Substitutions in a minibinder against a staphylococcal DeoR-like protein

The target is the DeoR-like transcriptional repressor C-terminal sensor domain-containing protein from Staphylococcus.

Target sequence: MSPKIKHHNYLYNIYNKIQPGSVIALDNHPVSYYILDFLNSKNVNVSIVTYSTDIMKYLCKNTTFNIIFTTGQINSALHTITGKEVADKIKQLQIDYYFCEARYIDHESFLFQIHEDIAHIQTSLINQANVSYLINYPDICNSDVKQNLSLIGQLV

Starting binder: MSEEEIKKEAIKIKEKVEKLGDLVRRGGTKKEVKTEGLEIGLMAFAVFNEVYVKKPEGLKKLKKINKKLKKIFKEAGVEYPEYLKD

Predicted starting complex, target first:
């Protein structure tokens, strides 16, 4: 059974549900920065887990949010933290919300990522999160393109 | 979201933008304007970005809302987030 990711139209319902002390996972996407600024403006202090060095830099410069560091190695070309240590650390966490991006969606609403290492981290986050929300509109893919992609879950 | 639900939410967003403009004119604090503007932006993204794939009207509406928010933020002296550029 593929991990389930909720439709992004629920984003406007979430802003009132995030409590101080929540653990939130974020992918690197414009909506993620939007969410961080919104929470910060409302003084909702949260803990953030991310594999994105860009998100980490933003957090350090613009917030006092707690950052849960997974360890691992930095892939400078992708601006990501990689390695099996990342998934291992995530499995030890209880994550309240994961705001997830996907590169492609097929006609059966399965979601895909290009980079296998990123997809592995994303599936670990989806598995550990109480709920995951899609934050973007992925491109539609066909069966030929899909064979070169990594499955991360299914939009519901 | 159904097309009817999208229309209903679009009306709410337009009303919230109007109220935000009024808040600025009434002398609302920068924090109040920023918080409400970010909420409106999240709502607009959630509602209009869904229609984006199927119809160019969704992107046009999202850009229009973002343009209005940018103007309101400027009038209130609130820095408009770089990541919201259209």
């Amino acid at each position: 059974m593929s991990p389930k990711i909720k439709h992004h139209n629920y984003l406007y319902n979430i802003y009132n549900k995030i409590q101080p002390g929540s653990v939130i996972a974020l992918d690197n996407h414009p909506v993620s920065y939007y969410i961080l600024d919104f929470l910060n403006s409302k003084n909702v202090n949260v803990s953030i887990v991310t594999y994105s060095t860009d998100i980490m830099k933003y957090l350090c410069k613009n917030t006092t949010f707690n950052i849960i560091f997974t360890t691992g190695q930095i892939n400078s070309a992708l601006h990501t933290i990689t390695g099996k240590e990342v998934a291992d650390k995530i499995k030890q966490l209880q994550i309240d919300y994961y705001f997830c991006e996907a590169r492609y969606i097929d006609h059966e609403s399965f979601l895909f990522q290009i980079h296998e290492d990123i997809a592995h981290i994303q599936t670990s986050l989806i598995n550990q999160a109480n709920v995951s929300y899609l934050i973007n509109y992925p491109d539609i893919c066909n069966s030929d393109v899909k064979q070169n992609l990594s499955l991360i879950g299914q939009l519901v | 979201m159904s097309e009817e639900e999208i229309k209903k939410e679009a009306i709410k967003i337009k009303e919230k933008v109007e109220k935000l403009g009024d808040l600025v004119r009434r002398g609302g604090t920068k924090k109040e304007v920023k918080t409400e503007g970010l909420e409106i932006g999240l709502m607009a993204f959630a509602v209009f970005n869904e229609v984006y794939v199927k119809k160019p009207e969704g992107l046009k509406k999202l850009k229009k809302i973002n343009k209005k928010l940018k103007k309101i933020f400027k009038e209130a002296g609130v820095e408009y987030p770089e990541y919201l550029k259209d």

All structures and binding outcomes here are computational predictions, and none comes from an experiment.

The first step makes A46N, Y52P and K55R in the binder and is predicted to weaken binding. Binder Ala46, on helix 2, lies against target Tyr12, while loop residues Tyr52 and Lys55 have no stable partner. The variant cannot be placed reliably on the target. Asparagine may be too large or polar for the alanine's site, though proline could also distort the loop. The starting design remains the reference, the best design so far, on which each step builds.

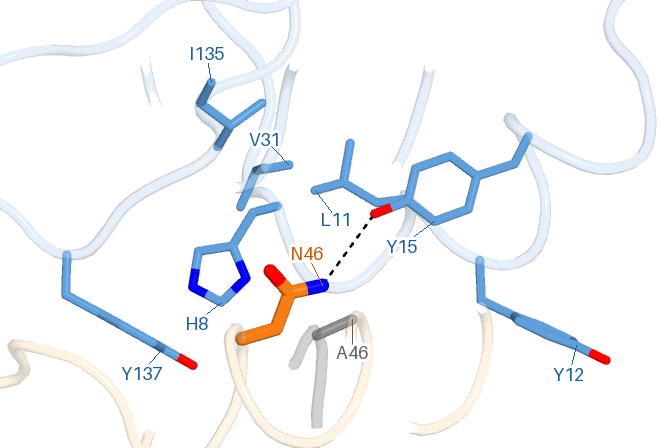
A46N, with the old side chain gray, the new one orange and target residues, including Tyr12 and Tyr15, blue. Here and below, any dashes link polar atoms that lie close in one sampled model; only those that persist from model to model count as bonds in the text.

Combining A46N with E3K and D86N is also predicted to be deleterious. Again no clear binding mode emerges. Binder Glu3 and Asp86 make no lasting contact in the reference, so suspicion falls on the recurring substitution, which puts an amide where a methyl group meets target Tyr12.

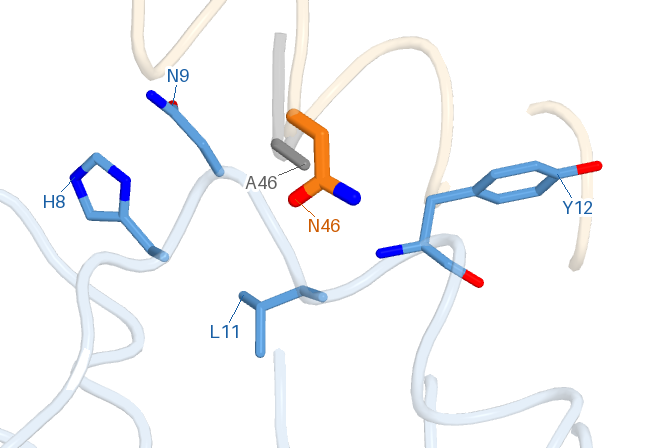
A46N beside target His8, Asn9, Leu11 and Tyr12.

Next, E9F, T35Q and L42W are predicted to weaken binding. In the reference, binder Glu9 touches target Tyr12, Thr35 hydrogen bonds to target Ser41, and Leu42 nestles against target Tyr34 and Phe38. Tryptophan could overcrowd those rings, but each substitution alters an interface residue and the variant's position is uncertain, so the blame cannot be assigned.

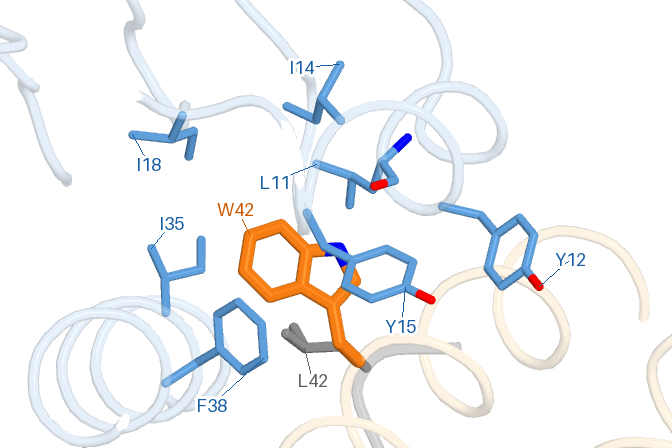
L42W with target Tyr12, Tyr15, Ile35 and Phe38.

M1H, K31Q and A46K together are predicted to be deleterious. Binder Met1 and Lys31 only graze the target, whereas lysine at 46 brings a long, charged chain to the contact with target Tyr12. That seems the likeliest cause, although there is no dependable complex to inspect.

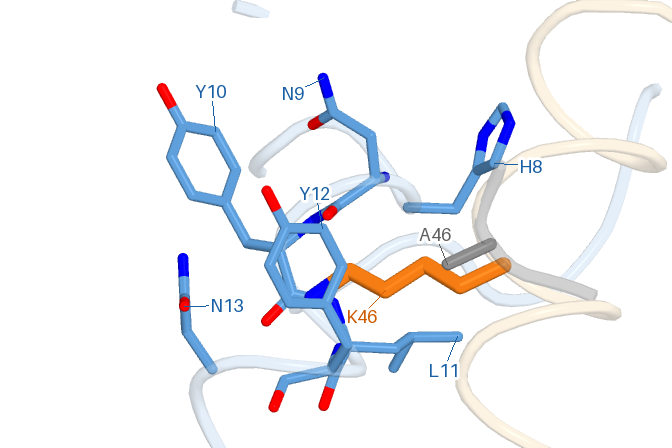
A46K, superimposed on the reference pose, near target Tyr10, Leu11 and Tyr12.

With G41V, V51S and K55R, binding is predicted to strengthen greatly. Binder Gly41 hardly reaches target Tyr34, but valine rests against it. Ser51 gives up a marginal contact with target Tyr137, and position 55 stays off the interface. Elsewhere, binder Leu42 gains target Ile35, Asn49 hydrogen bonds to that residue's backbone, and Tyr52 meets target Tyr137, while Leu84 slips away from target Tyr34. Filling the space beside an aromatic ring with a hydrophobic group plausibly explains the gain, though G41V is not tested alone. All three substitutions enter the new reference.

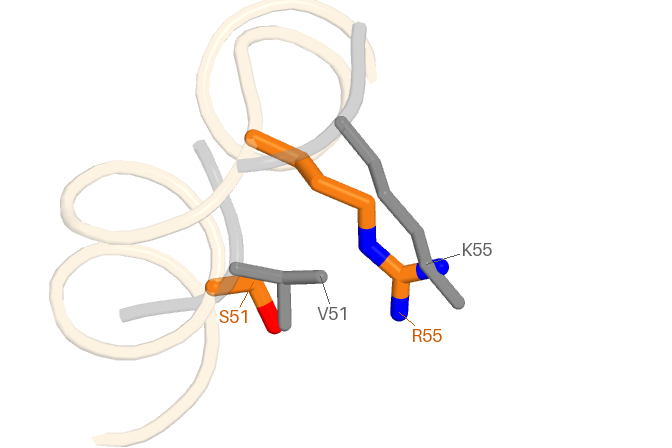
V51S and K55R, with no target residue near enough to be drawn.

K16E, K31R and L42Y are predicted to weaken binding sharply. Binder Lys16 and Lys31 contribute little contact, but Leu42 now sits among target Tyr15, Tyr34, Ile35 and Phe38. A rigid ring with a hydroxyl may not fit this hydrophobic pocket, which would explain why the variant finds no convincing placement.

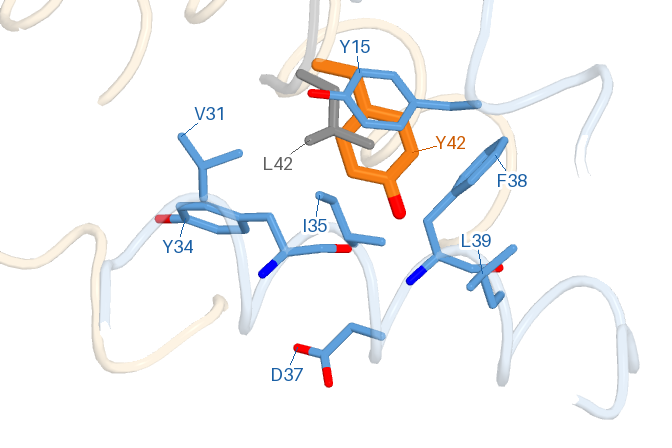
L42Y, overlaid on the reference pose, among target Tyr15, Tyr34, Ile35 and Phe38.

The step combining E39D, L42Y and A46D is predicted to be strongly deleterious. Binder Glu39 hydrogen bonds to target Asn16 in this reference, and the shorter aspartate may not reach. The pocket again has to take a tyrosine, and a charge replaces the alanine against target Tyr12. With the complex poorly defined, any of these could be responsible.

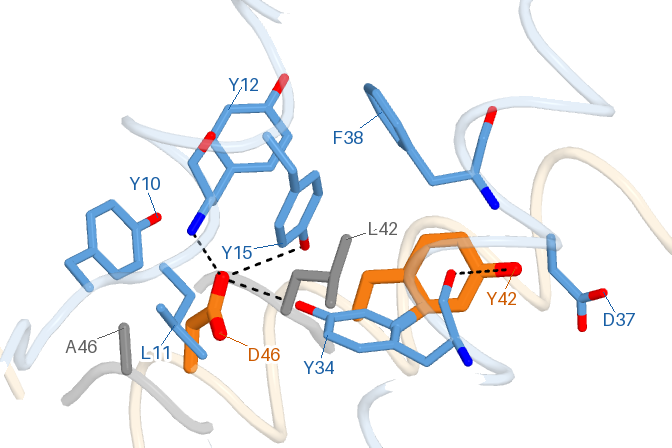
L42Y and A46D with target Tyr12, Tyr15, Tyr34 and Phe38.

For K31Y, E39T and V53Y, the prediction is again much weaker binding. The variant has no trustworthy orientation. Binder Lys31 is peripheral and Val53 has no consistent partner, so the simplest reading is that threonine cannot preserve the bond from Glu39 to target Asn16, though the new tyrosines may contribute.

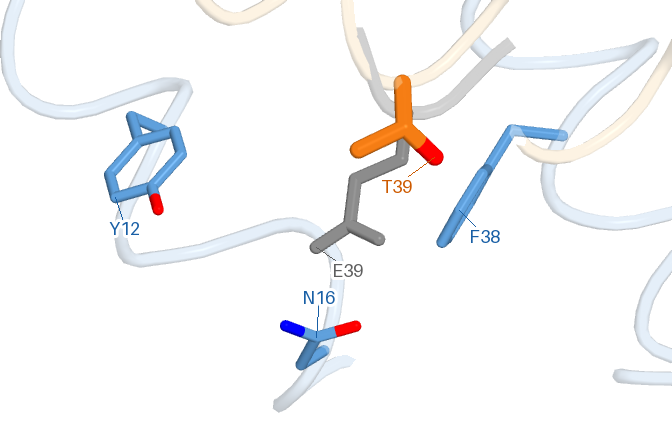
E39T near target Tyr12, Asn16 and Phe38.

F45L, K54Q and L84M are predicted to be roughly neutral. Binder Phe45 touches target Val31 and Tyr34, and the smaller leucine keeps only Tyr34. Met84 settles against target Pro30, and position 54 remains free. Binder Lys34, Ala46 and Tyr52 pick up contacts, while Asn49 loses its bond to target Ile35. Gains and losses may cancel, and the substitutions are not kept.

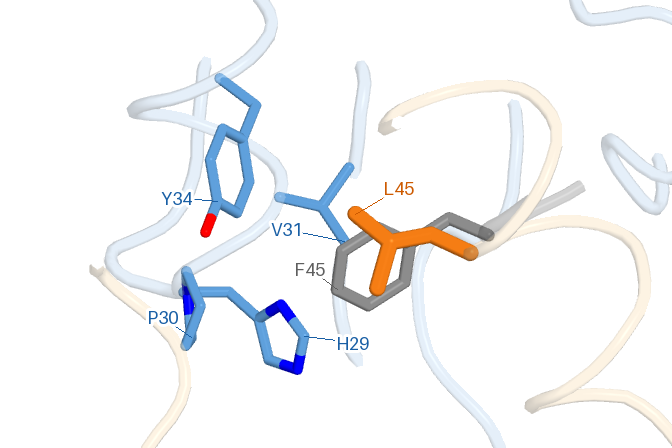
F45L with target His29, Pro30, Val31 and Tyr34.

Introducing L38A, V41S and K54E is predicted to weaken binding severely. In the reference, binder Leu38 covers target Asp37 and Phe38, Val41 covers target Tyr34, and Lys54 is unengaged. The variant cannot be positioned with confidence, probably because alanine and serine remove much of the nonpolar surface facing those rings.

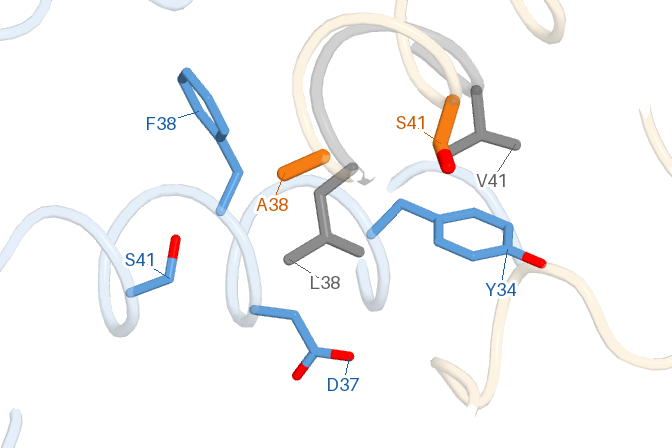
L38A and V41S, placed on the reference pose, with target Tyr34, Asp37 and Phe38.

L38F, E50L and E82N are predicted to be strongly beneficial. The binder's new Phe38 keeps the leucine's partners, target Asp37 and Phe38, and presumably offers them a broader surface. In the loop, Glu50 lies against target His7, whereas Leu50 meets target Ile35's distant neighbour in sequence, Ile135, along with Asn136, a plausible match for a nonpolar chain. Asn82 just brushes target Tyr34. Binder Glu9 gains target Tyr10 and Asn66 hydrogen bonds to target Tyr34, while Tyr52 and Tyr83 lose target Tyr137 and Tyr58, respectively. The individual effects cannot be separated, and all three substitutions are carried into the reference.

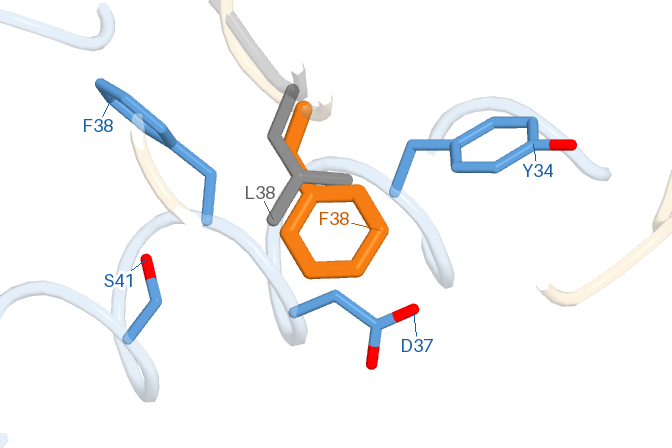
L38F beside target Tyr34, Asp37, Phe38 and Ser41.

F38P, E39D and N49D are predicted to be highly deleterious. The binder adopts a different pose. Pro38 now faces target Tyr10, Asp39 trades target Asn16 and Phe38 for His8, Tyr10 and Leu11, and Asp49 hydrogen bonds to target Tyr34. Proline removes the aromatic ring and may disrupt helix 2, and the new hydrogen bonds apparently do not compensate.

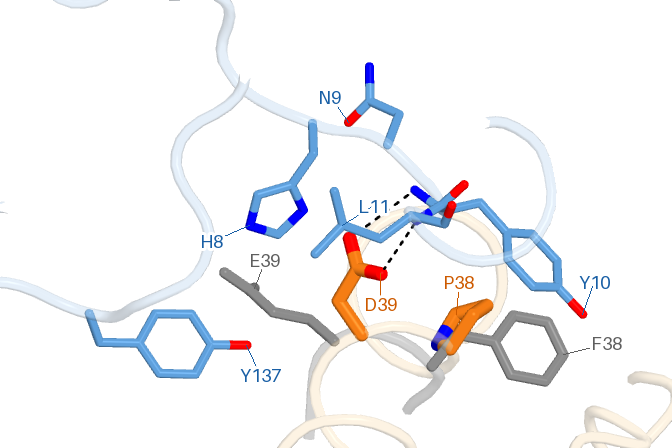
E39D and F38P, with the old binder overlaid on the new pose, near target His8, Tyr10 and Leu11.

With M1E, L42R and P81A, binding is predicted to weaken greatly. In the reference, binder Met1 touches target Asn9 and Tyr10, and the Pro81 backbone hydrogen bonds to target Tyr34. No reliable arrangement emerges for the variant. Burying arginine's charge in the hydrophobic pocket around Leu42 is probably the largest cost.

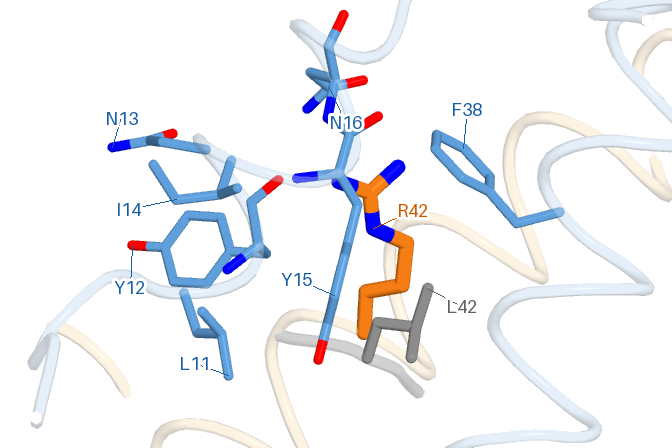
L42R, superimposed on the reference pose, with target Tyr12, Tyr15 and Phe38.

K31N, F45Y and Y52N are predicted to be deleterious, though less drastically. Binder Tyr45 keeps target Val31 and hydrogen bonds to target His29, but leaves target Tyr34, which also loses its bond from binder Asn66. Asn31 has less contact than lysine with target Ser41, position 52 stays unengaged, and Thr35 gains target Phe38. Contact with Tyr34 may be worth more than the new polar bond.

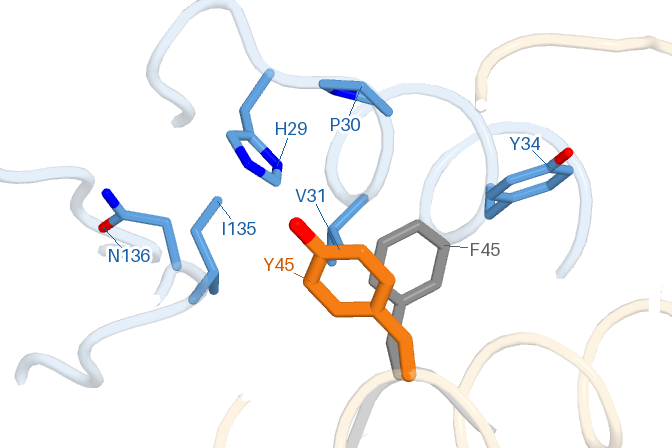
F45Y near target His29, Val31 and Tyr34.

F38L, M43E and S51I are predicted to weaken binding substantially. The substituted residues keep their partners: Leu38 still meets target Asp37 and Phe38 and adds Tyr34, Glu43 stays on target Tyr12, and position 51 has none. However, binder Glu9, Ala46 and Leu50 lose target Tyr10, Tyr12 and Ile135, respectively, while Asn49 gains target Tyr137. The contacts only partly explain so large a drop, which may reflect both the missing ring and a carboxylate against Tyr12.

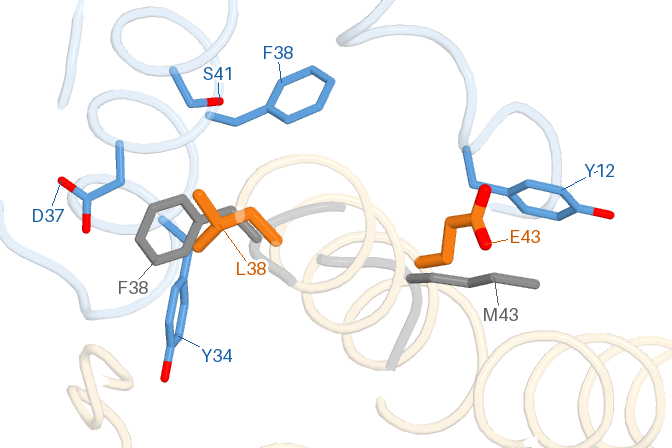
F38L and M43E with target Tyr12, Tyr34, Asp37 and Phe38.

The combination of F38S, L42I and A46V is predicted to be strongly deleterious. Its binding mode is unresolved. Serine removes the ring lying on target Asp37 and Phe38, while the beta-branched isoleucine and valine may fit poorly in the pocket and against target Tyr12. Both also favor a helix less than the residues they replace.

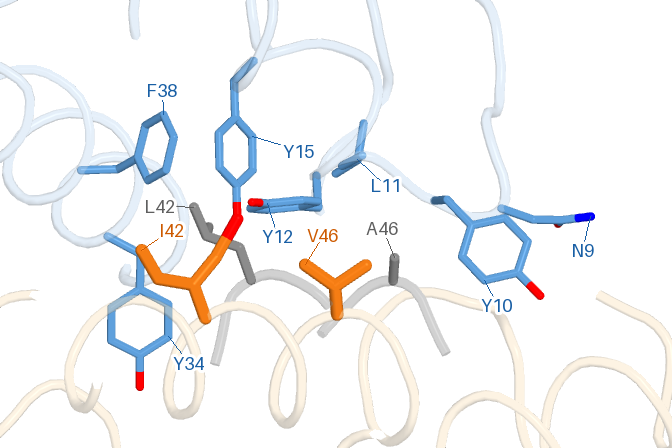
L42I and A46V among target Tyr12, Tyr15, Tyr34 and Phe38.

The best design overall carries G41V, V51S and K55R together with L38F, E50L and E82N. Its interface is modelled with confidence, and it is predicted to bind far more strongly than the starting design.

Final binder: MSEEEIKKEAIKIKEKVEKLGDLVRRGGTKKEVKTEGFEIVLMAFAVFNLSYVKRPEGLKKLKKINKKLKKIFKEAGVEYPNYLKD

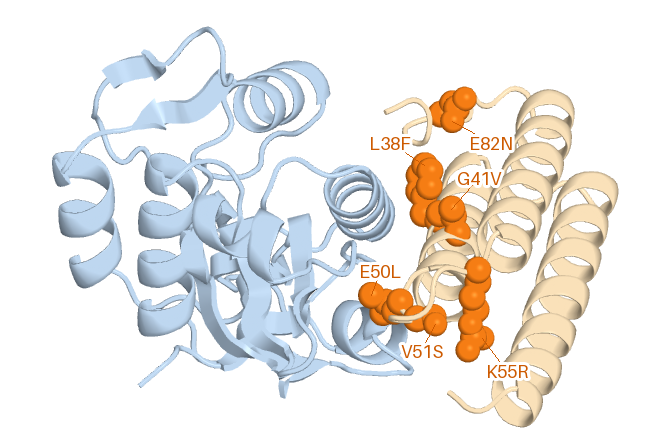
The final complex, with the target pale blue, the binder pale orange and side chains that differ from the start as orange spheres.

The predictions favor a binder whose helix 2 presents a closely fitted hydrophobic face to the target's aromatic residues. That means phenylalanine at 38 against target Asp37 and Phe38, valine at 41 against Tyr34, and leucine at 42 among Tyr15, Tyr34, Ile35 and Phe38. Binder Met43 and a small Ala46 suit target Tyr12, while position 45 appears to accept phenylalanine or leucine. Around this core, the favored design has Leu50 on target Ile135, with hydrogen bonds from Thr35 to target Ser41, Glu39 to target Asn16, and Tyr83 to target Asp37 and Tyr58.

Because substitutions come in groups, the preferences at single positions are inferences. The designs predicted to bind worse argue against small residues or proline at binder position 38, shorter side chains at 39, aromatic, charged or beta-branched replacements at 42, glutamate at 43, tyrosine at 45, and enlarging the alanine at 46.